A tyrosine in a surface loop marks this site on the target, a eukaryotic serine/threonine-protein phosphatase. Beside it lie helices bearing a nonpolar patch bordered by charged residues. The binder is a helical, 64-residue minibinder. All structures and effects on binding here are computed, judged from modelled interfaces rather than measured.

Target: MGSAREILVEESNVQRVDSPVTVCGDIHGQFYDLKELFRVGGDVPETNYLFMGDFVDRGFYSVETFLLLLALKVRYPDRITLIRGNHESRQITQVYGFYDECLRKYGSVTVWRYCTEIFDYLSLSAIIDGKIFCVHGGLSPSIQTLDQIRTIDRKQEVPHDGPMCDLLWSDPEDTTGWGVSPRGAGYLFGSDVVAQFNAANDIDMICRAHQLVMEGYKWHFNETVLTVWSAPNYCYRCGNVAAILELDEHLQKDFIIFEAAPQETRGIPSKKPVADYFL

Starting binder: MLDEAEEIALLFRALFGITEDEAEELKKEIEEYRKKFPEETKEYKKEYKDFSEDFETILEILKQ

Initially, the binder's first and fourth helices cover the nonpolar patch around target Leu67 and Ala71, while its second helix runs along the loop carrying that tyrosine, Tyr106. Each design edits the baseline, the best binder so far, and is compared with it.

## Design 1

R34Y/E47L/Q64R is predicted to be neutral. In the binder's second helix, Tyr34 keeps the arginine's hydrogen bond to the backbone of target Lys105. In the third, Leu47 trades a salt bridge with target Arg104 for packing against Gly267, suggesting that this bridge is dispensable. The binder's terminal Arg64 only grazes the target.

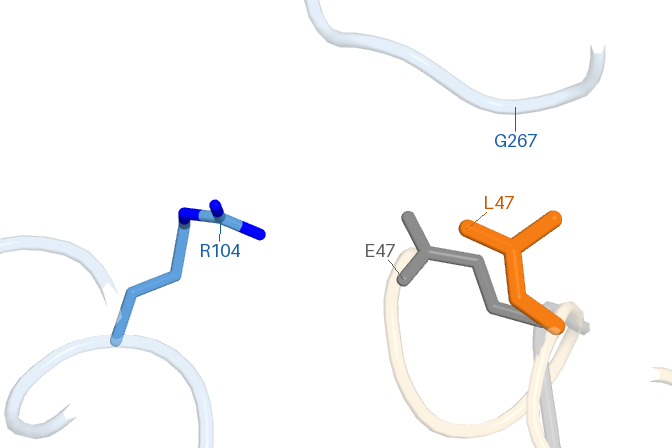
E47L beside target Arg104 and Gly267, with the old side chain gray, the new one orange and target residues blue. Each close-up shows one of several predicted models, with close polar atoms joined by dashes; only those that persist from model to model count as bonds in the text.

## Design 2

E29Q/Y33E/F51W ranks worse. Binder Gln29 still hydrogen-bonds to target Ser108 and Thr110, but Glu33 loses the tyrosine's packing on target Tyr106 and its bond to the Arg104 backbone. In the fourth helix, Trp51 shifts from target Tyr61 to Glu64 and Lys105. Losing the ring at position 33 is a plausible cause, though it is not isolated.

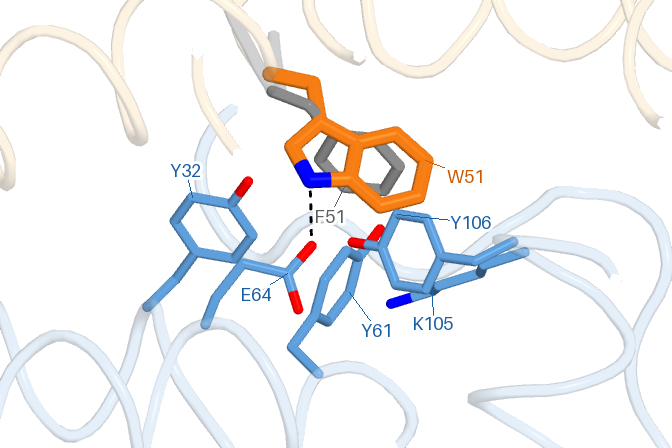
F51W with target Tyr32, Tyr61, Glu64, Lys105 and Tyr106.

## Design 3

K27R/Y33F/R34H leaves predicted binding about the same. Binder Phe33 cannot bond to the target's Arg104 backbone but still lies against Tyr106 and Gly107, so the ring may matter more than the hydroxyl. Binder His34 preserves the bond to the target's Lys105 backbone, and position 27 has no stable contact either way.

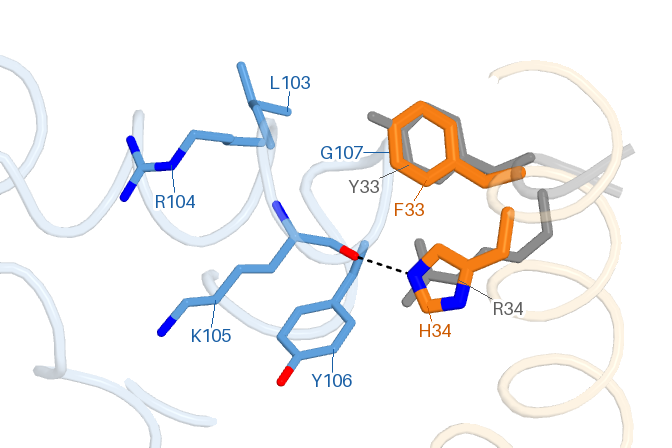
Y33F/R34H along the target's Leu103 to Gly107 segment.

## Design 4

Y48H/F55Y is predicted to boost binding and becomes the baseline. Binder Phe55, in the fourth helix, rested against target Glu64. Tyr55 keeps that contact, reaches target Leu67 and hydrogen-bonds to Tyr106. A ring with a polar tip suits this border between nonpolar and polar surface. Tyr55 is the likelier contributor, since binder loop position 48 makes no steady contact before or after, but the edits are not tested apart.

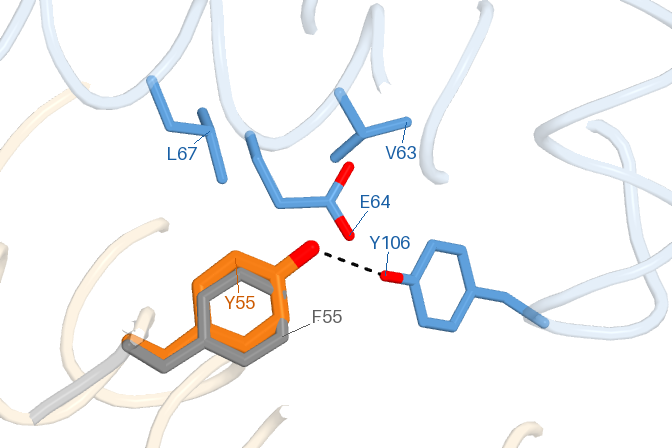
F55Y among target Val63, Glu64, Leu67 and Tyr106.

## Design 5

I8M/L11Q/L62M is computed to be unfavorable. Binder Met8 still meets target Tyr106, and Gln11, like the leucine, only brushes Leu67. Binder Met62 retains target Val74 but loses Ala71, while binder Asp54 loses its hold on target Phe31 and Tyr32. The fourth helix may sit less snugly as a result.

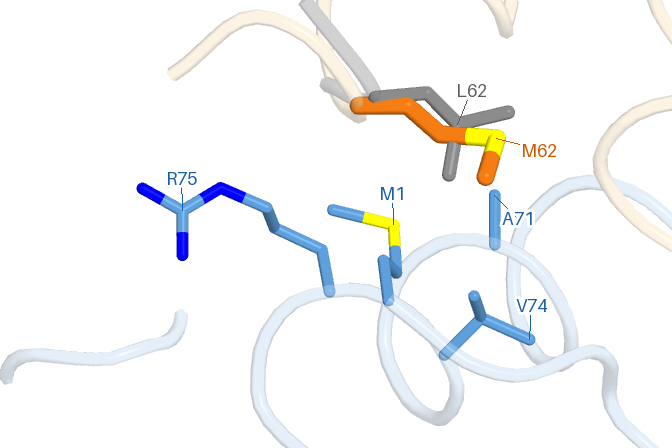
L62M near target Met1, Ala71, Val74 and Arg75.

## Design 6

I30L/Y33R is predicted to be strongly deleterious. Binder Leu30 and Arg33 both still touch target Tyr106, and Arg33 retains the bond to the Arg104 backbone. However, it no longer packs against that residue, and binder Arg34 loses its bond to target Lys105. Extra positive charge may be unwelcome beside this basic loop, although the contacts hardly explain so large a drop.

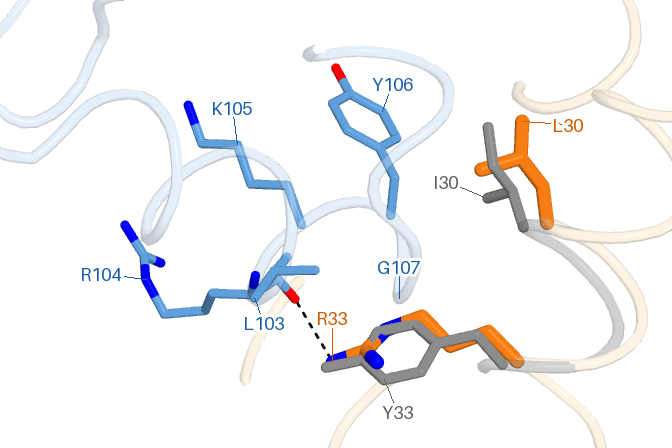
Y33R/I30L beside target residues Leu103 through Gly107.

## Design 7

H48F/F51H is computed to be neutral. Binder Phe51 was only skimming target Tyr32 and Tyr61, whereas His51 packs against Tyr61 and Glu64 and hydrogen-bonds to the latter. Binder position 48 still has no lasting contact. The added bond brings no evident gain, perhaps because an exposed glutamate is already well served by water.

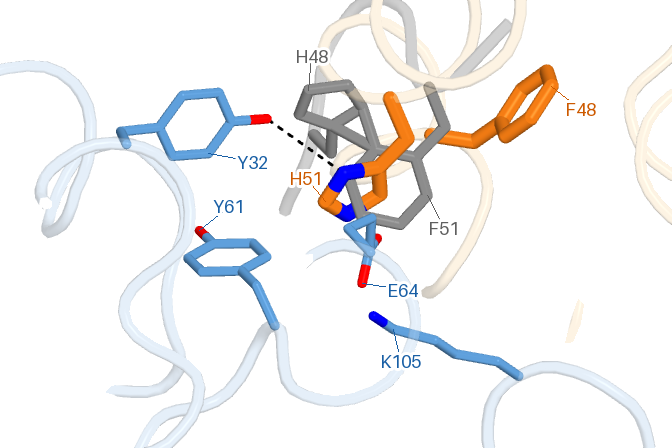
F51H/H48F with target Tyr32, Tyr61, Glu64 and Lys105.

## Design 8

I8T/L15F ranks far worse. In the first helix, binder Leu15 fits among target Leu67, Leu70, Ala71 and Val74. Phe15 keeps the main-chain bond to target Ala4 but loses Val74, and binder Tyr55 slips off Leu67. The ring may be too bulky for this pocket. Binder Thr8 could also contribute, as it offers target Tyr106 less nonpolar surface.

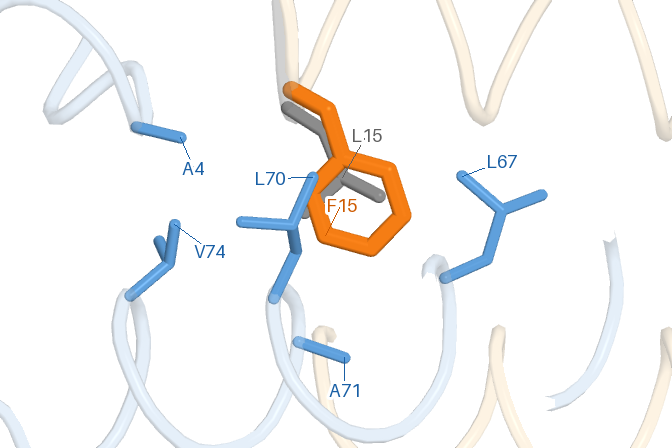
L15F among target Ala4, Leu67, Leu70, Ala71 and Val74.

## Design 9

I8L/F51S/T57E is computed to be favorable and is carried forward as the baseline. Binder Leu8 maintains the packing on target Tyr106, and Ser51 replaces a loosely engaged ring with a hydrogen bond to target Glu64. Binder Glu57 forms a salt bridge with target Lys35, where threonine had no steady contact. Elsewhere, binder Glu4 bonds to target Tyr106 and binder His48 reaches target Phe60.

Trp51 and His51 also bonded to Glu64 in designs that did not improve, so that bond alone is an unlikely explanation. Serine's small size or the new charge pair may help.

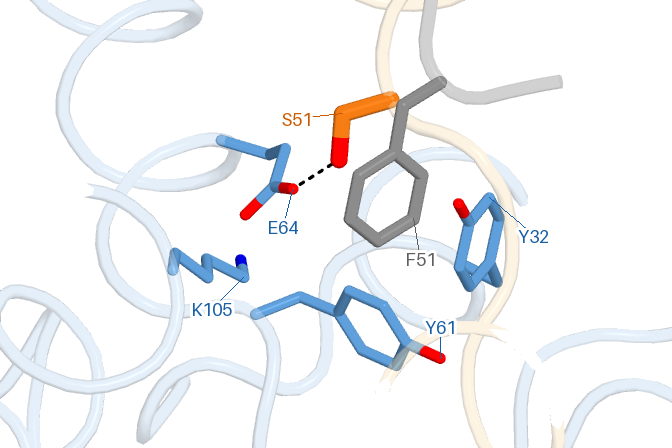
F51S with target Tyr32, Tyr61, Glu64 and Lys105.

## Design 10

Y33F/K36R ranks about level with the baseline. Binder Phe33 gives up target Arg104 but stays against Tyr106 and Gly107, while position 36 remains without a regular partner. As in design 3, the hydroxyl appears expendable when the ring stays.

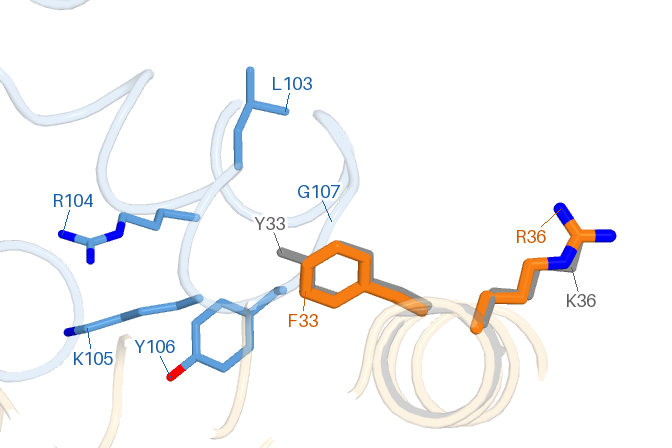
Y33F/K36R with target Leu103, Arg104, Lys105, Tyr106 and Gly107.

## Design 11

E4I/I18W/R34D is predicted to diminish binding. Binder Ile4 cannot hydrogen-bond to target Tyr106, and Asp34, short and unable to donate a bond, loses the Lys105 backbone. Binder Trp18, in a loop, adds target Thr110 to its Tyr114 contact, but binder Leu15 and Phe16 both leave target Leu67. The larger ring may displace the first helix, or the lost bonds may be responsible.

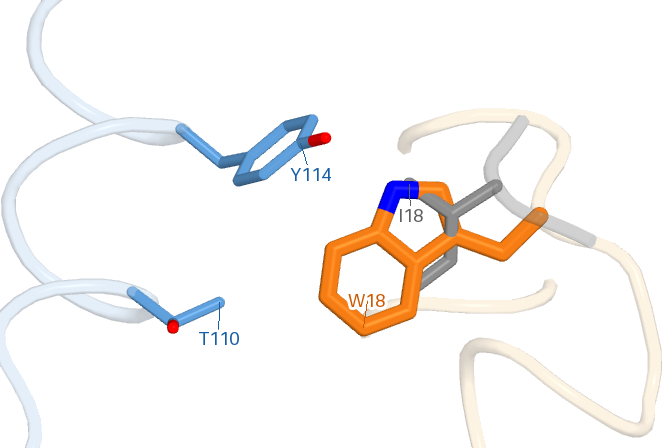
I18W beside target Thr110 and Tyr114.

## Design 12

E4W/E29L/Y55E is computed to be highly unfavorable. Binder Trp4 touches target Tyr106 without bonding to it, and Leu29 cannot accept hydrogen bonds from the hydroxyls of target Ser108 and Thr110. Binder Glu55 still bonds to target Tyr106 but no longer packs against Leu67 or Glu64, and it brings negative charge toward the latter. Any of these losses could contribute.

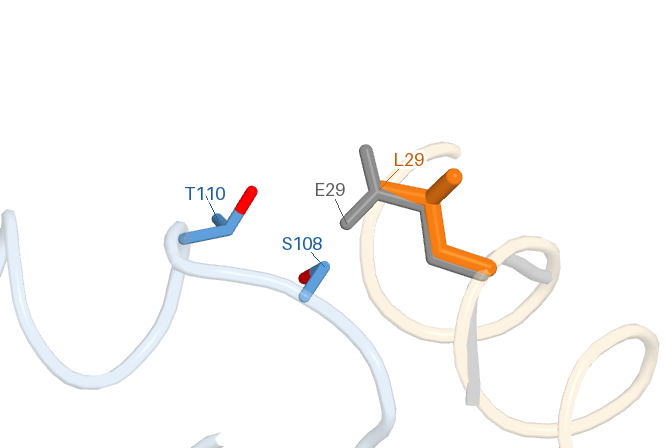
E29L facing target Ser108 and Thr110.

## Design 13

E29R/Y55A is predicted to diminish binding sharply. Neither new residue holds a stable contact. Binder Arg29 forfeits the bonds to target Ser108 and Thr110, and Ala55 is too short to reach target Glu64, Leu67 or Tyr106. Positions 29 and 55 again change together, so their shares cannot be separated.

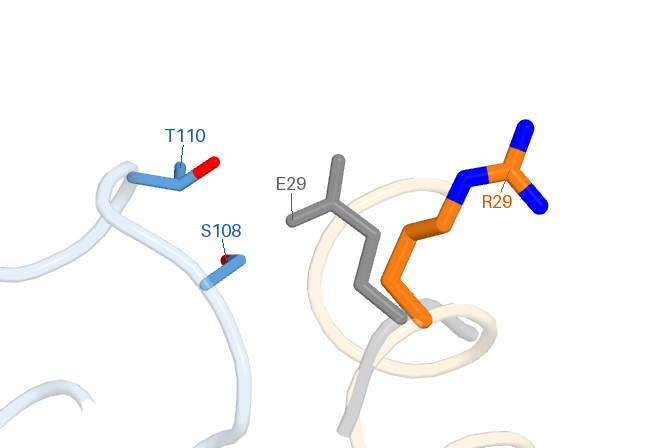
E29R with target Ser108 and Thr110.

## Design 14

K49R/D54E/L62F is predicted to be neutral. Binder Arg49 loses the lysine's contacts with target Tyr32, Tyr61 and Gly267 and approaches the like-charged Arg266. Binder Glu54 keeps target Phe31 and Tyr32 but drops the Lys35 salt bridge. Binder Phe62 adds target Met1 and Arg75 to Ala71 and Val74, which may offset those losses.

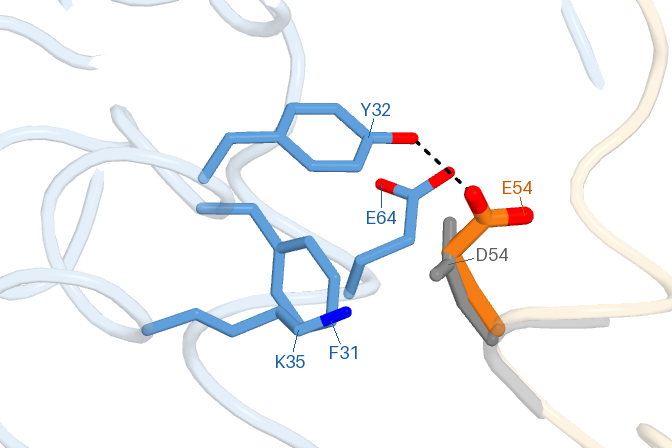
D54E near target Phe31, Tyr32, Lys35 and Glu64.

## Design 15

Y33D/Y44E/I61E ranks worse. Binder Asp33 retains only target Gly107, Glu44 loses the tyrosine's packing on target Arg104 and Lys105, and Glu61 keeps target Leu72 but loses Arg75. None of the new acids forms a salt bridge. These basic target residues seem to serve here as packing surfaces, so opposite charge is a poor substitute for shape.

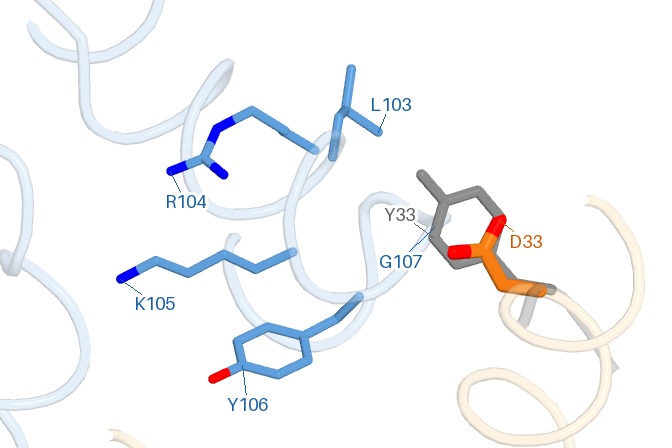
Y33D along target Leu103 to Gly107.

## Design 16

F12L/F16L makes little difference to predicted binding. Binder Leu12 keeps target Leu67 but loses Val111 and Tyr114, while Leu16 keeps Tyr114, Cys115 and Ile118 but loses Leu67 and Leu70. Binder Leu11 and Leu26 pick up target Leu67 and Val111, respectively, so neighbors may compensate for the smaller side chains.

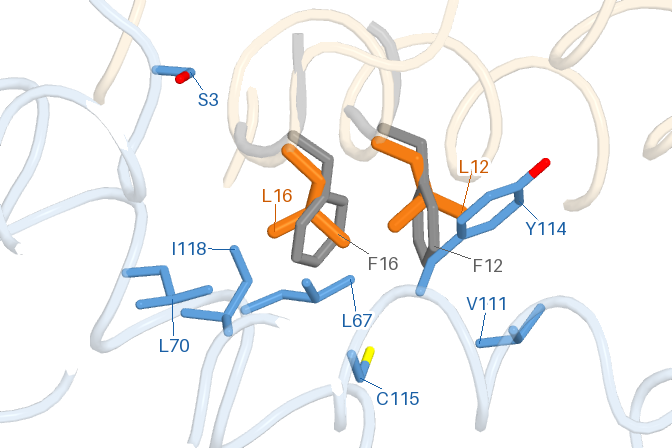
F12L/F16L with target Leu67, Leu70, Val111, Tyr114, Cys115 and Ile118.

## Design 17

Y55K/Q64Y is predicted to be deleterious. Binder Lys55 bonds to target Tyr106 and forms a salt bridge with Glu64, but it loses the ring's packing and sits near the like-charged Lys105. Binder Tyr64 loses a backbone-mediated bond to target Arg75. Together with Glu55, this suggests that hydrogen bonding at position 55 cannot replace the ring.

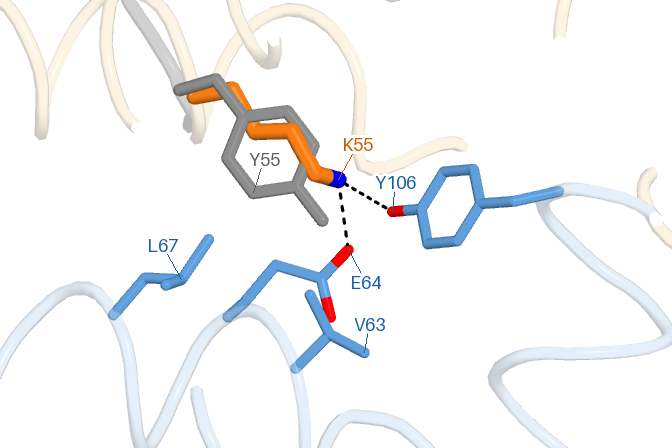
Y55K among target Val63, Glu64, Leu67 and Tyr106.

## The final binder

The overall best is design 9, which carries I8L/Y48H/F51S/F55Y/T57E. It ranks far better than the start, and its interface is predicted with confidence.

Final binder: MLDEAEELALLFRALFGITEDEAEELKKEIEEYRKKFPEETKEYKKEHKDSSEDYEEILEILKQ

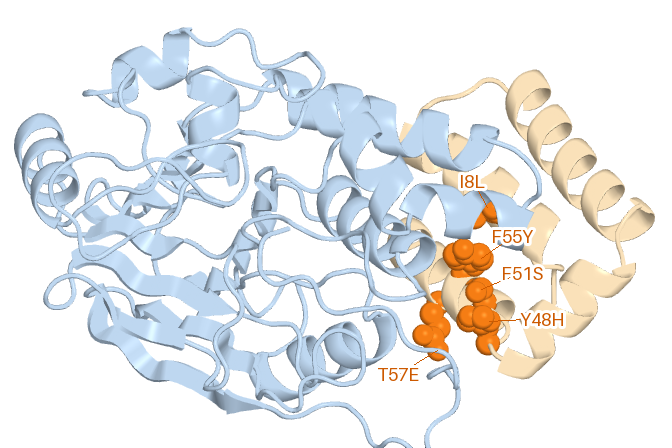
The final complex, with the target pale blue, the binder pale orange and side chains that differ from the start as orange spheres.

The predictions favor nonpolar coverage of the target's helical patch by binder positions 12, 15, 16, 58, 61 and 62. Leucine is preferred at 15, whereas 12 and 16 accept leucine or phenylalanine. Around target Tyr106, they favor aliphatic residues at binder positions 8 and 30, an aromatic ring at 33 and tyrosine at 55.

At the polar rim, the preferred binder has Glu4 bonding to target Tyr106, Glu29 facing Ser108 and Thr110, a hydrogen-bond donor at 34 for the Lys105 backbone, a small serine at 51 beside Glu64, and acids at 54 and 57 for Lys35.

The predictions disfavor charged replacements for the rings at binder positions 33, 44 and 55, loss of the hydrogen-bond acceptor at 29, and added bulk at 15 or 18. Because every design combines edits, these preferences are inferences, best supported at the repeatedly varied positions 33 and 55.